Q: The target is Na(+)-translocating NADH-quinone reductase subunit B from Vibrio, possibly just one domain of it: MELLIESLEGDIYLAYQVQGTHKAPLRDQHNNPRTFRSLEQVREHCSGENYQSASLLQATAYDEMCGFGESERNATVMNLNWF

The starting binder is a nanobody, numbered sequentially along its chain: QVQLQESGGGLVQTGGSLRLSCKASGRNFVPVIVAWSRQAPGKQREFVASINDLRGNTYYSGSVKGRFTVSRDNAKETVYLQMNDLKPEDSAVYYCAALVVIFSGGSAPRALYWGRGTQVTVSS

This is the structural model for those sequences.
Amino acid sequence: MELLIESLEGDIYLAYQVQGTHKAPLRDQHNNPRTFRSLEQVREHCSGENYQSASLLQATAYDEMCGFGESERNATVMNLNWF
Amino acid sequence: QVQLQESGGGLVQTGGSLRLSCKASGRNFVPVIVAWSRQAPGKQREFVASINDLRGNTYYSGSVKGRFTVSRDNAKETVYLQMNDLKPEDSAVYYCAALVVIFSGGSAPRALYWGRGTQVTVSS
Repeated sequence: MELLIESLEGDIYLAYQVQGTHKAPLRDQHNNPRTFRSLEQVREHCSGENYQSASLLQATAYDEMCGFGESERNATVMNLNWF
Repeated sequence: QVQLQESGGGLVQTGGSLRLSCKASGRNFVPVIVAWSRQAPGKQREFVASINDLRGNTYYSGSVKGRFTVSRDNAKETVYLQMNDLKPEDSAVYYCAALVVIFSGGSAPRALYWGRGTQVTVSS
């Protein structure tokens, strides 16, 4: 099971459990996608879980609003080396 | 590898509707952003619409806003483009493209894939 973290504007993060091609957001007690205020908060929440990796996705608004151009403007993904 | 396949193109009259599909197949990947583009003969490829496959946010070009809707089904392997009130200027080859994360051996590289395209022809 893999952990994927999406960084949003305003220091907001969403986290997703990934298995194969299936992804599901981590949710709060009201079954809404849970928001986190820092990567440390995500790590602490996911500690003791059975994740094999954690990756941070920094998507750009350009990719969402204008589509894909030259590769230099695409979203970036980095391994956090937590697990 | 990830492969994208568009379907649903065809011939339709002005004012008609079509729904395009973009199916992603492969193992150990998740789509992040899926975008539709189109290219008419003699013109540059242009952005049509996109969906963030994690959050569901959508964006549209001004020429299609209000007429086209991009969506994803619960299986999360197919993205749709619902095209309503079609006009002759919408005639083009429509391409889907996906920015994905591939999970392999402790790394998670991103990759960009393009489909082969599907023809949409709107008659007057």

How does it sit on the target?

A: All structures and outcomes here come from computation, not from experiment. The binder's Ile33, Ala35, Ala97, Leu99 and Leu112 gather around target Phe68, while framework Phe47 covers target Met65, Cys66 and Gly67. In CDR2, Ser50 and Asn52 hydrogen-bond to target Glu64, Asp53 pairs with target Lys23, and Arg55 forms salt bridges to target Glu6 and Glu64. CDR3 also runs along the target from Ala75 to Asn79. Each mutant is compared with the parent, meaning the best design so far.

Q: What does R27S/L112E do?

A: Binder Arg27 only grazes target Thr21, and Leu112 rests on target Phe68. The pair is predicted to impair binding. Ser27 has no lasting contact, while Glu112 still meets Phe68. A carboxylate may suit that ring poorly, though the two substitutions cannot be separated.

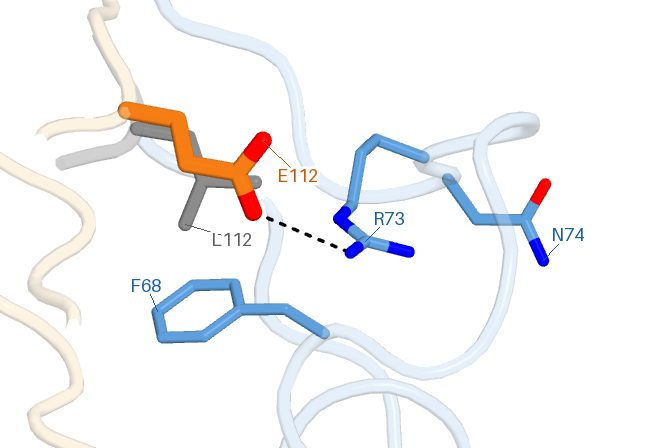
L112E near target Phe68, Arg73 and Asn74, with the old side chain gray, the new one orange and target residues blue. The close-ups each come from a single predicted structure, whose polar contacts are dashed; the text follows the consensus of the predictions, so the two can differ.

Q: And S50R/A97V?

A: Binder Ser50 hydrogen-bonds to the backbone of target Glu64, and Ala97 touches target Phe68. This mutant is inferior by the score. Arg50 merely brushes the target, Val97 has no steady partner, and binder Ile33 trades target Asp63 and Glu64 for Tyr62. Larger side chains may displace this target helix.

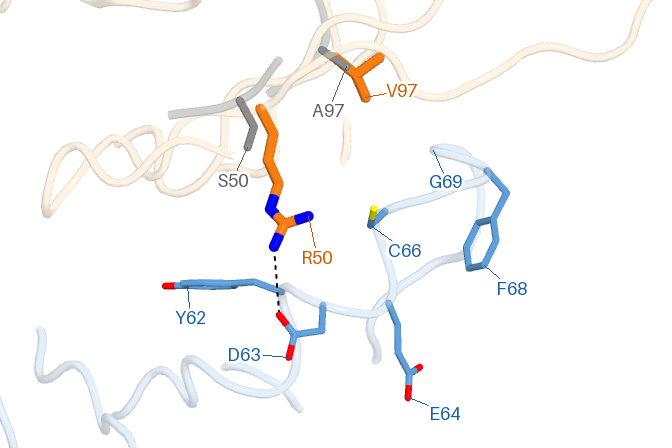
S50R/A97V with target Tyr62, Asp63, Glu64, Cys66 and Phe68.

Q: How does V32Y/R110L fare?

A: Binder Val32 touches target Leu57, while Arg110 lies against target Ala75 and bonds to its backbone. The change is computed to be favorable, and this mutant becomes the parent. Tyr32 reaches target Glu6, Leu57 and Ala59, and Leu110 spreads over target Leu57, Ala75, Thr76 and Val77. Broader nonpolar packing probably outweighs the lost hydrogen bond, with either substitution possibly responsible.

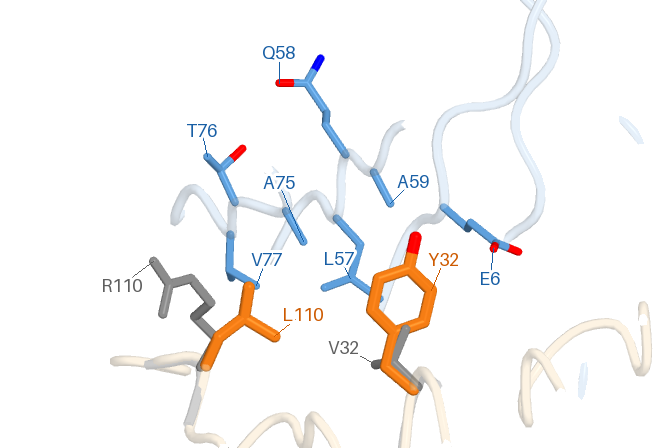
V32Y/R110L with target Glu6, Leu57, Ala59 and Ala75 to Val77.

Q: What about S50F/L54F?

A: Binder Ser50 holds the backbone of target Glu64, and Leu54 sits among target Leu4, Glu6, Tyr16 and Lys23. By the model, the mutant is far less likely to bind. Phe50 meets target Asp63 and Phe54 adds target Leu57, but binder positions 50 and 52 both lose their hydrogen bonds to Glu64. The rings seem to gain surface at the expense of polar fit.

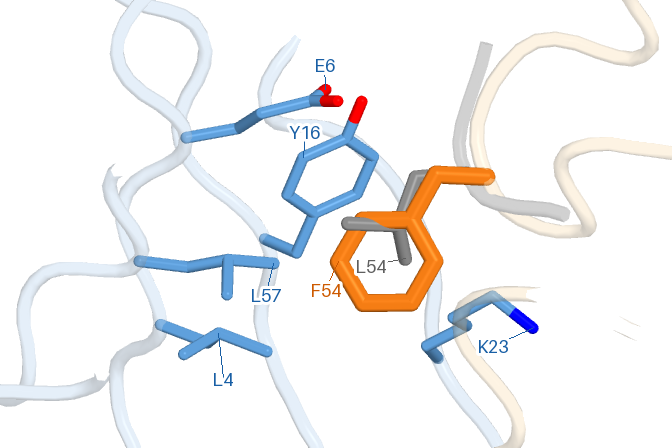
L54F among target Leu4, Glu6, Tyr16, Lys23 and Leu57.

Q: And S50Y alone?

A: It replaces the same serine bonded to target Glu64, and is computed to be unfavorable. Tyr50 only skims target Tyr62 and Gly67, while binder Ile33 loses target Asp63 and Glu64, and binder Phe47 loses target Met65. This isolates position 50, which apparently needs serine's small size, its hydrogen bond, or both.

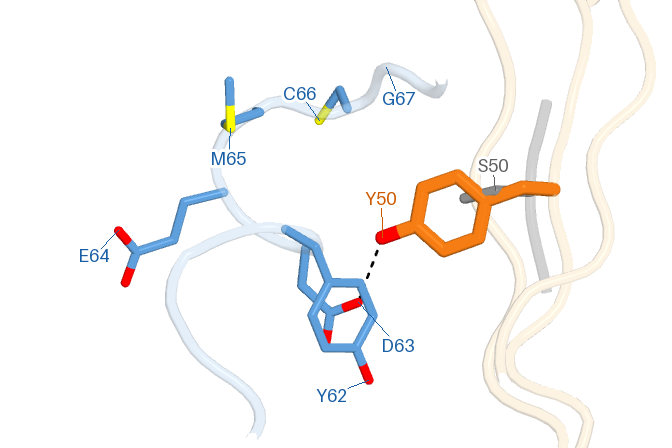
S50Y beside target Tyr62 to Gly67.

Q: What happens with Y32M/L110F?

A: Binder Tyr32 contacts target Glu6, Leu57 and Ala59, and Leu110 covers target Leu57 and Ala75 to Val77. The pair is predicted to impair binding severely. The mutant cannot be placed reliably on the target, so no contacts explain the result.

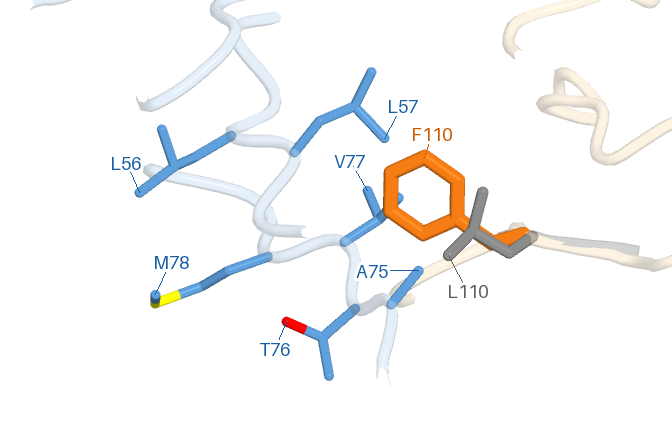
L110F laid onto the parent's pose, near target Leu57 and Ala75 to Met78.

Q: What does I33R/R55K do?

A: Binder Ile33 lies against target Asp63, Glu64 and Phe68. Binder Arg55 bridges target Glu6 and Glu64 and touches Leu8 and Leu14. The mutant is far inferior by the score. Of those partners, Arg33 keeps only Phe68 and Lys55 only Leu8. Putting a charge into the nonpolar cluster may be costly, and the lost salt bridges may contribute.

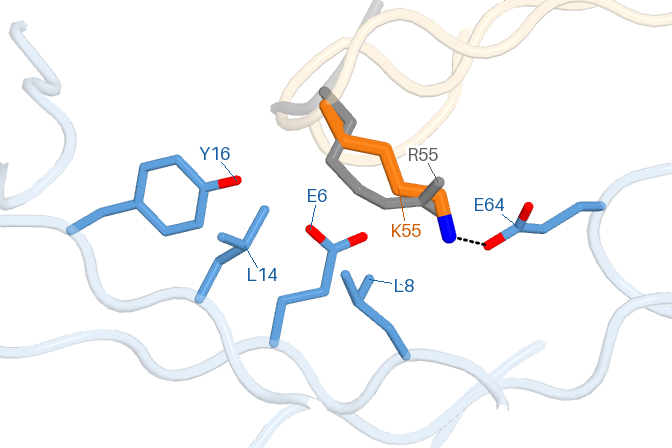
R55K with target Glu6, Leu8, Leu14, Tyr16 and Glu64.

Q: How about N28W/F103Y?

A: Binder Asn28 brushes target Gly20 and Thr21, while Phe103 rests on target Glu2, Leu4 and Val18. The change is computed to be strongly unfavorable. No trustworthy pose emerges, leaving it unclear whether the bulky indole or the added hydroxyl matters more.

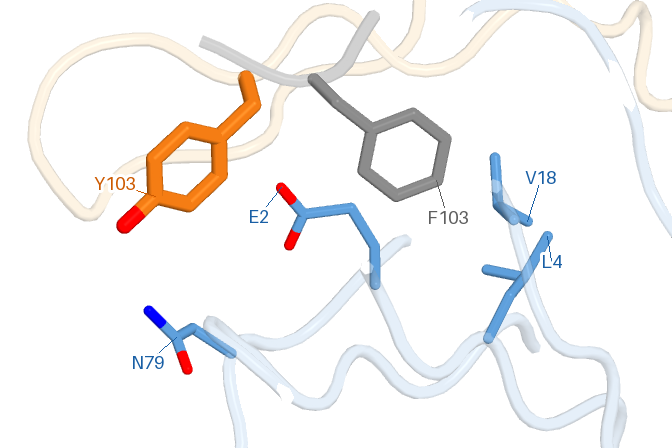
F103Y laid onto the parent's pose, near target Glu2, Leu4, Val18 and Asn79.

Q: And A108G/L112G?

A: Binder Ala108 lightly touches target Ser55 and Val77, and Leu112 leans on target Phe68. Predicted binding is about the same, so the parent stays. Gly112 gives up Phe68, but Gly108 and binder Leu110 pair backbone to backbone with target Val77 and Ala75, respectively. Those hydrogen bonds may offset the lost packing.

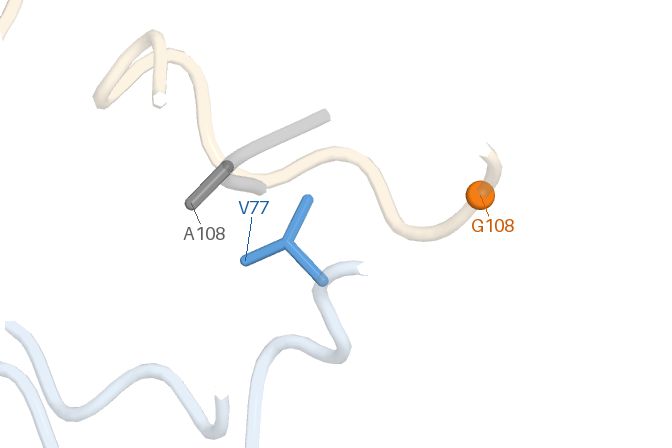
A108G beside target Val77, with the parent laid onto the mutant's pose.

Q: What comes of P109S?

A: Binder Pro109 has no stable contact with the target. Its replacement is predicted to improve binding and is carried forward. Ser109 just grazes target Val77, and binder Tyr32 gains target Ala75. These contacts explain little; removing proline's backbone constraint may let CDR3 settle better.

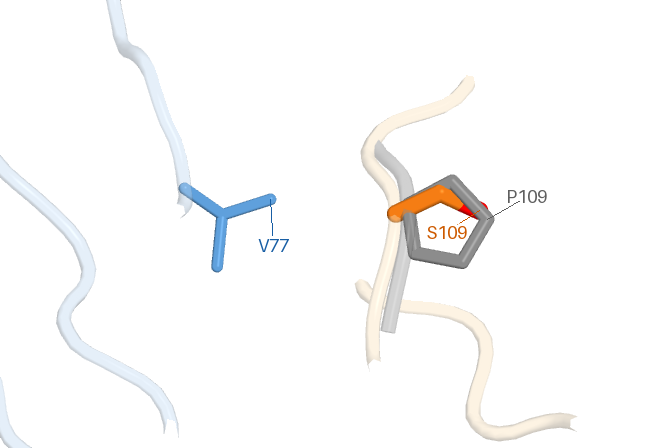
P109S beside target Val77.

Q: And N57G?

A: Binder Asn57, in CDR2, has no regular partner on the target. The mutant is level with the parent by the score and is not kept. Gly57 has no partner either, which probably explains the tolerance, although binder Tyr32 slips off target Ala75.

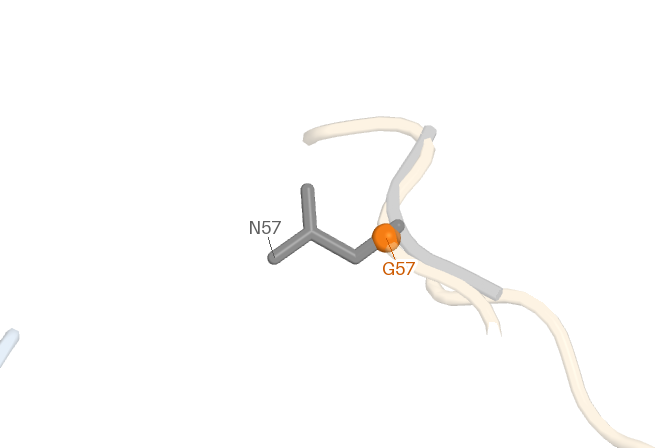
N57G, with no target residue close enough to draw.

Q: How does D53L/R55N fare?

A: Binder Asp53 has a salt bridge and a backbone hydrogen bond to target Lys23, while Arg55 engages target Glu6, Leu8, Leu14 and Glu64. This mutant is less likely to bind, by the model. Leu53 hardly reaches Lys23, and Asn55 retains only Glu6, through packing and a hydrogen bond. Losing charge pairs at both positions is a plausible cause.

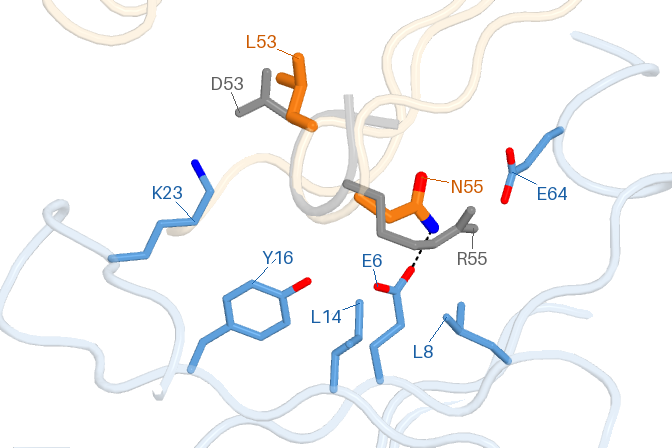
D53L/R55N with target Glu6, Leu8, Leu14, Lys23 and Glu64.

Q: What about P31T/R55N?

A: Binder Pro31 skims target Lys23, and Arg55 has the partners just described. The change is computed to be roughly neutral, and the parent stands. Thr31 also skims Lys23, and Asn55 hydrogen-bonds to target Glu6. Arg55 thus appears replaceable here, which suggests, without proving, that D53L drives the previous loss.

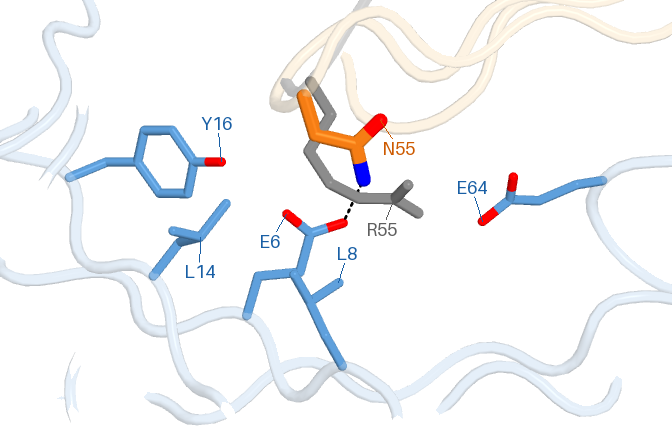
R55N with target Glu6, Leu8, Leu14, Tyr16 and Glu64.

Q: And F29G/N52L?

A: Binder Phe29 rests on target Thr21, and in this parent Asn52 hydrogen-bonds to target Glu6 and Glu64. By the score, the mutant is inferior. Gly29 scarcely meets Thr21, while Leu52 touches Glu64 but has no side-chain donor for either carboxylate. Either loss could account for the result.

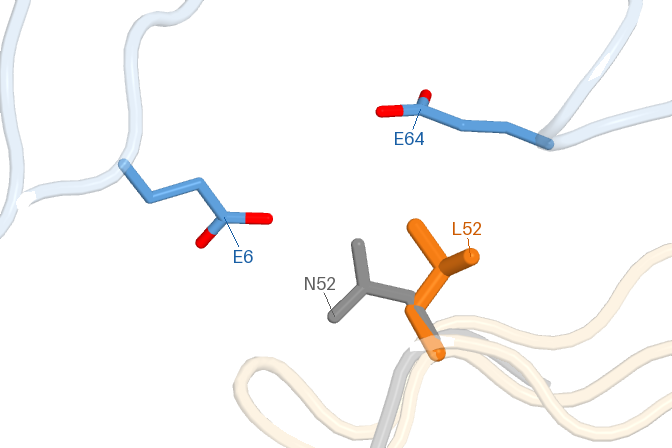
N52L with target Glu6 and Glu64.

Q: What does P31G/Y32I do?

A: Binder Pro31 grazes target Lys23, and Tyr32 now contacts target Leu57, Ala59 and Ala75. The mutant is more likely to bind, by the model, and becomes the parent. Gly31 still grazes Lys23, and Ile32 keeps only Leu57. The reduced contacts do not explain the gain; perhaps CDR1 adopts a less strained shape.

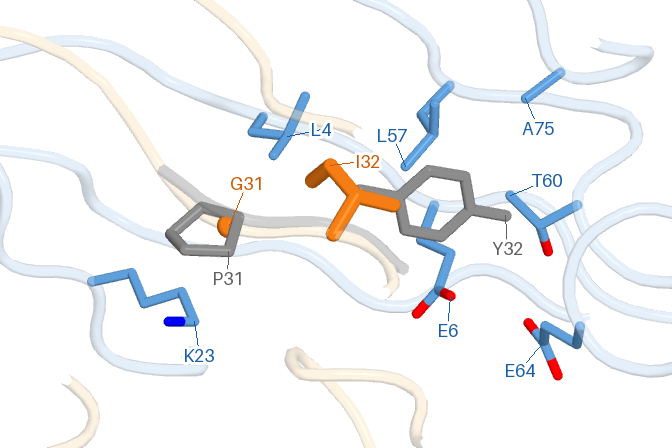
P31G/Y32I with target Glu6, Lys23, Leu57 and Ala75.

Q: How about I33L/L54F?

A: Binder Ile33 meets target Asp63, Glu64 and Phe68, and Leu54 meets target Glu6, Tyr16 and Lys23. The pair is predicted to impair binding greatly. Leu33 moves to target Tyr62 and Met65, Phe54 adds target Leu4 and Leu57, and binder Asp53 loses its salt bridge. Side-chain shape likely matters, since both substitutions remain hydrophobic.

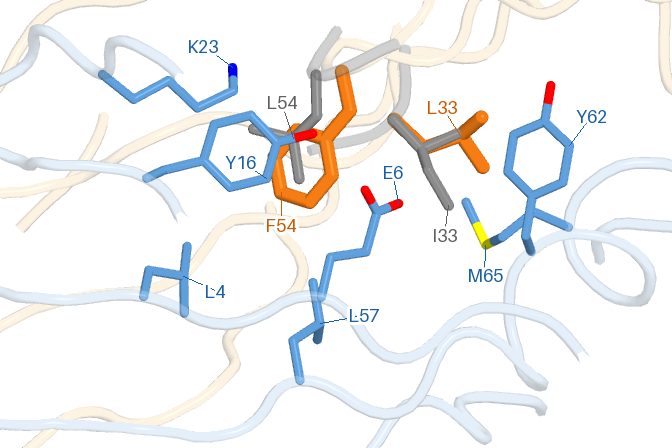
I33L/L54F with target Leu4, Tyr16, Lys23, Leu57, Tyr62 and Met65.

Q: And R55H/L112A?

A: Binder Arg55 bridges target Glu6 and Glu64 and lies on Leu8 and Leu14, while binder Leu112 touches target Phe68. This change is computed to be highly unfavorable. The pose shifts, His55 keeps only the two leucines, and Ala112 loses steady contact. Both positions tolerate change in other mutants, so the problem may be losing these contacts without the compensating hydrogen bonds seen there.

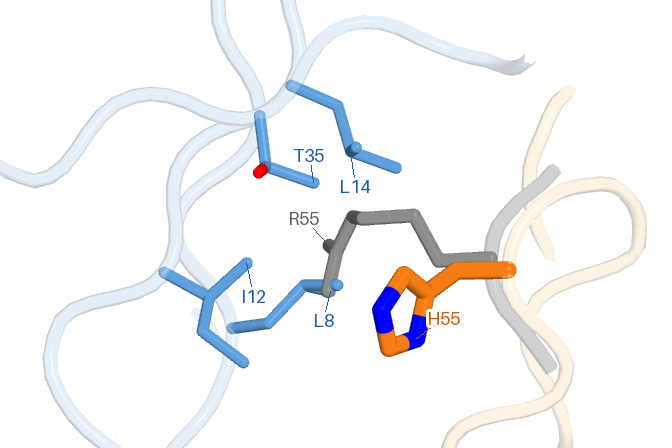
R55H near target Leu8, Ile12, Leu14 and Thr35, with the parent laid onto the mutant's pose.

Q: Which design is best overall?

A: The one carrying P31G/V32I/P109S/R110L. It is far superior to the start by the score, and its interface is predicted with confidence. Its sequence is: QVQLQESGGGLVQTGGSLRLSCKASGRNFVGIIVAWSRQAPGKQREFVASINDLRGNTYYSGSVKGRFTVSRDNAKETVYLQMNDLKPEDSAVYYCAALVVIFSGGSASLALYWGRGTQVTVSS

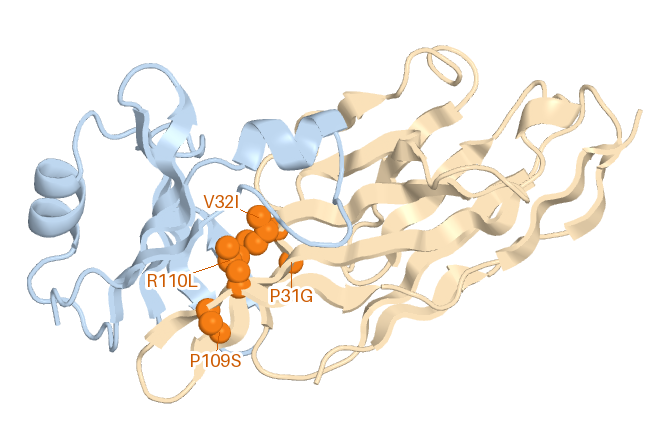
The whole final complex, with the target pale blue, the binder pale orange and side chains that differ from the start as orange spheres.

Q: What does this target want from a binder?

A: The predictions favor a nonpolar cradle for target Phe68, built from binder Ile33, Ala35, Ala97, Leu99 and Leu112, with Phe47 alongside. In CDR2 they favor small polar Ser50 and Asn52 at target Glu64, acidic Asp53 at target Lys23, and leucine at 54. Position 55 seems to need a side chain that bonds to target Glu6, as arginine and asparagine do.

They also favor aliphatic residues at binder position 32, against target Leu57, and at 110, against target Ala75 to Val77. Serine is preferred to proline at 109, while the support for Gly31, Ile32 and Leu110 comes only from paired substitutions.

The clearest thing to avoid is bulk at binder position 50. Replacing Ile33, putting phenylalanine at 54, or making 52 or 53 nonpolar also accompanies weaker predicted binding, though always beside another substitution. Extra contact alone is a poor guide, especially when it disturbs the fit around target Glu64 and Phe68.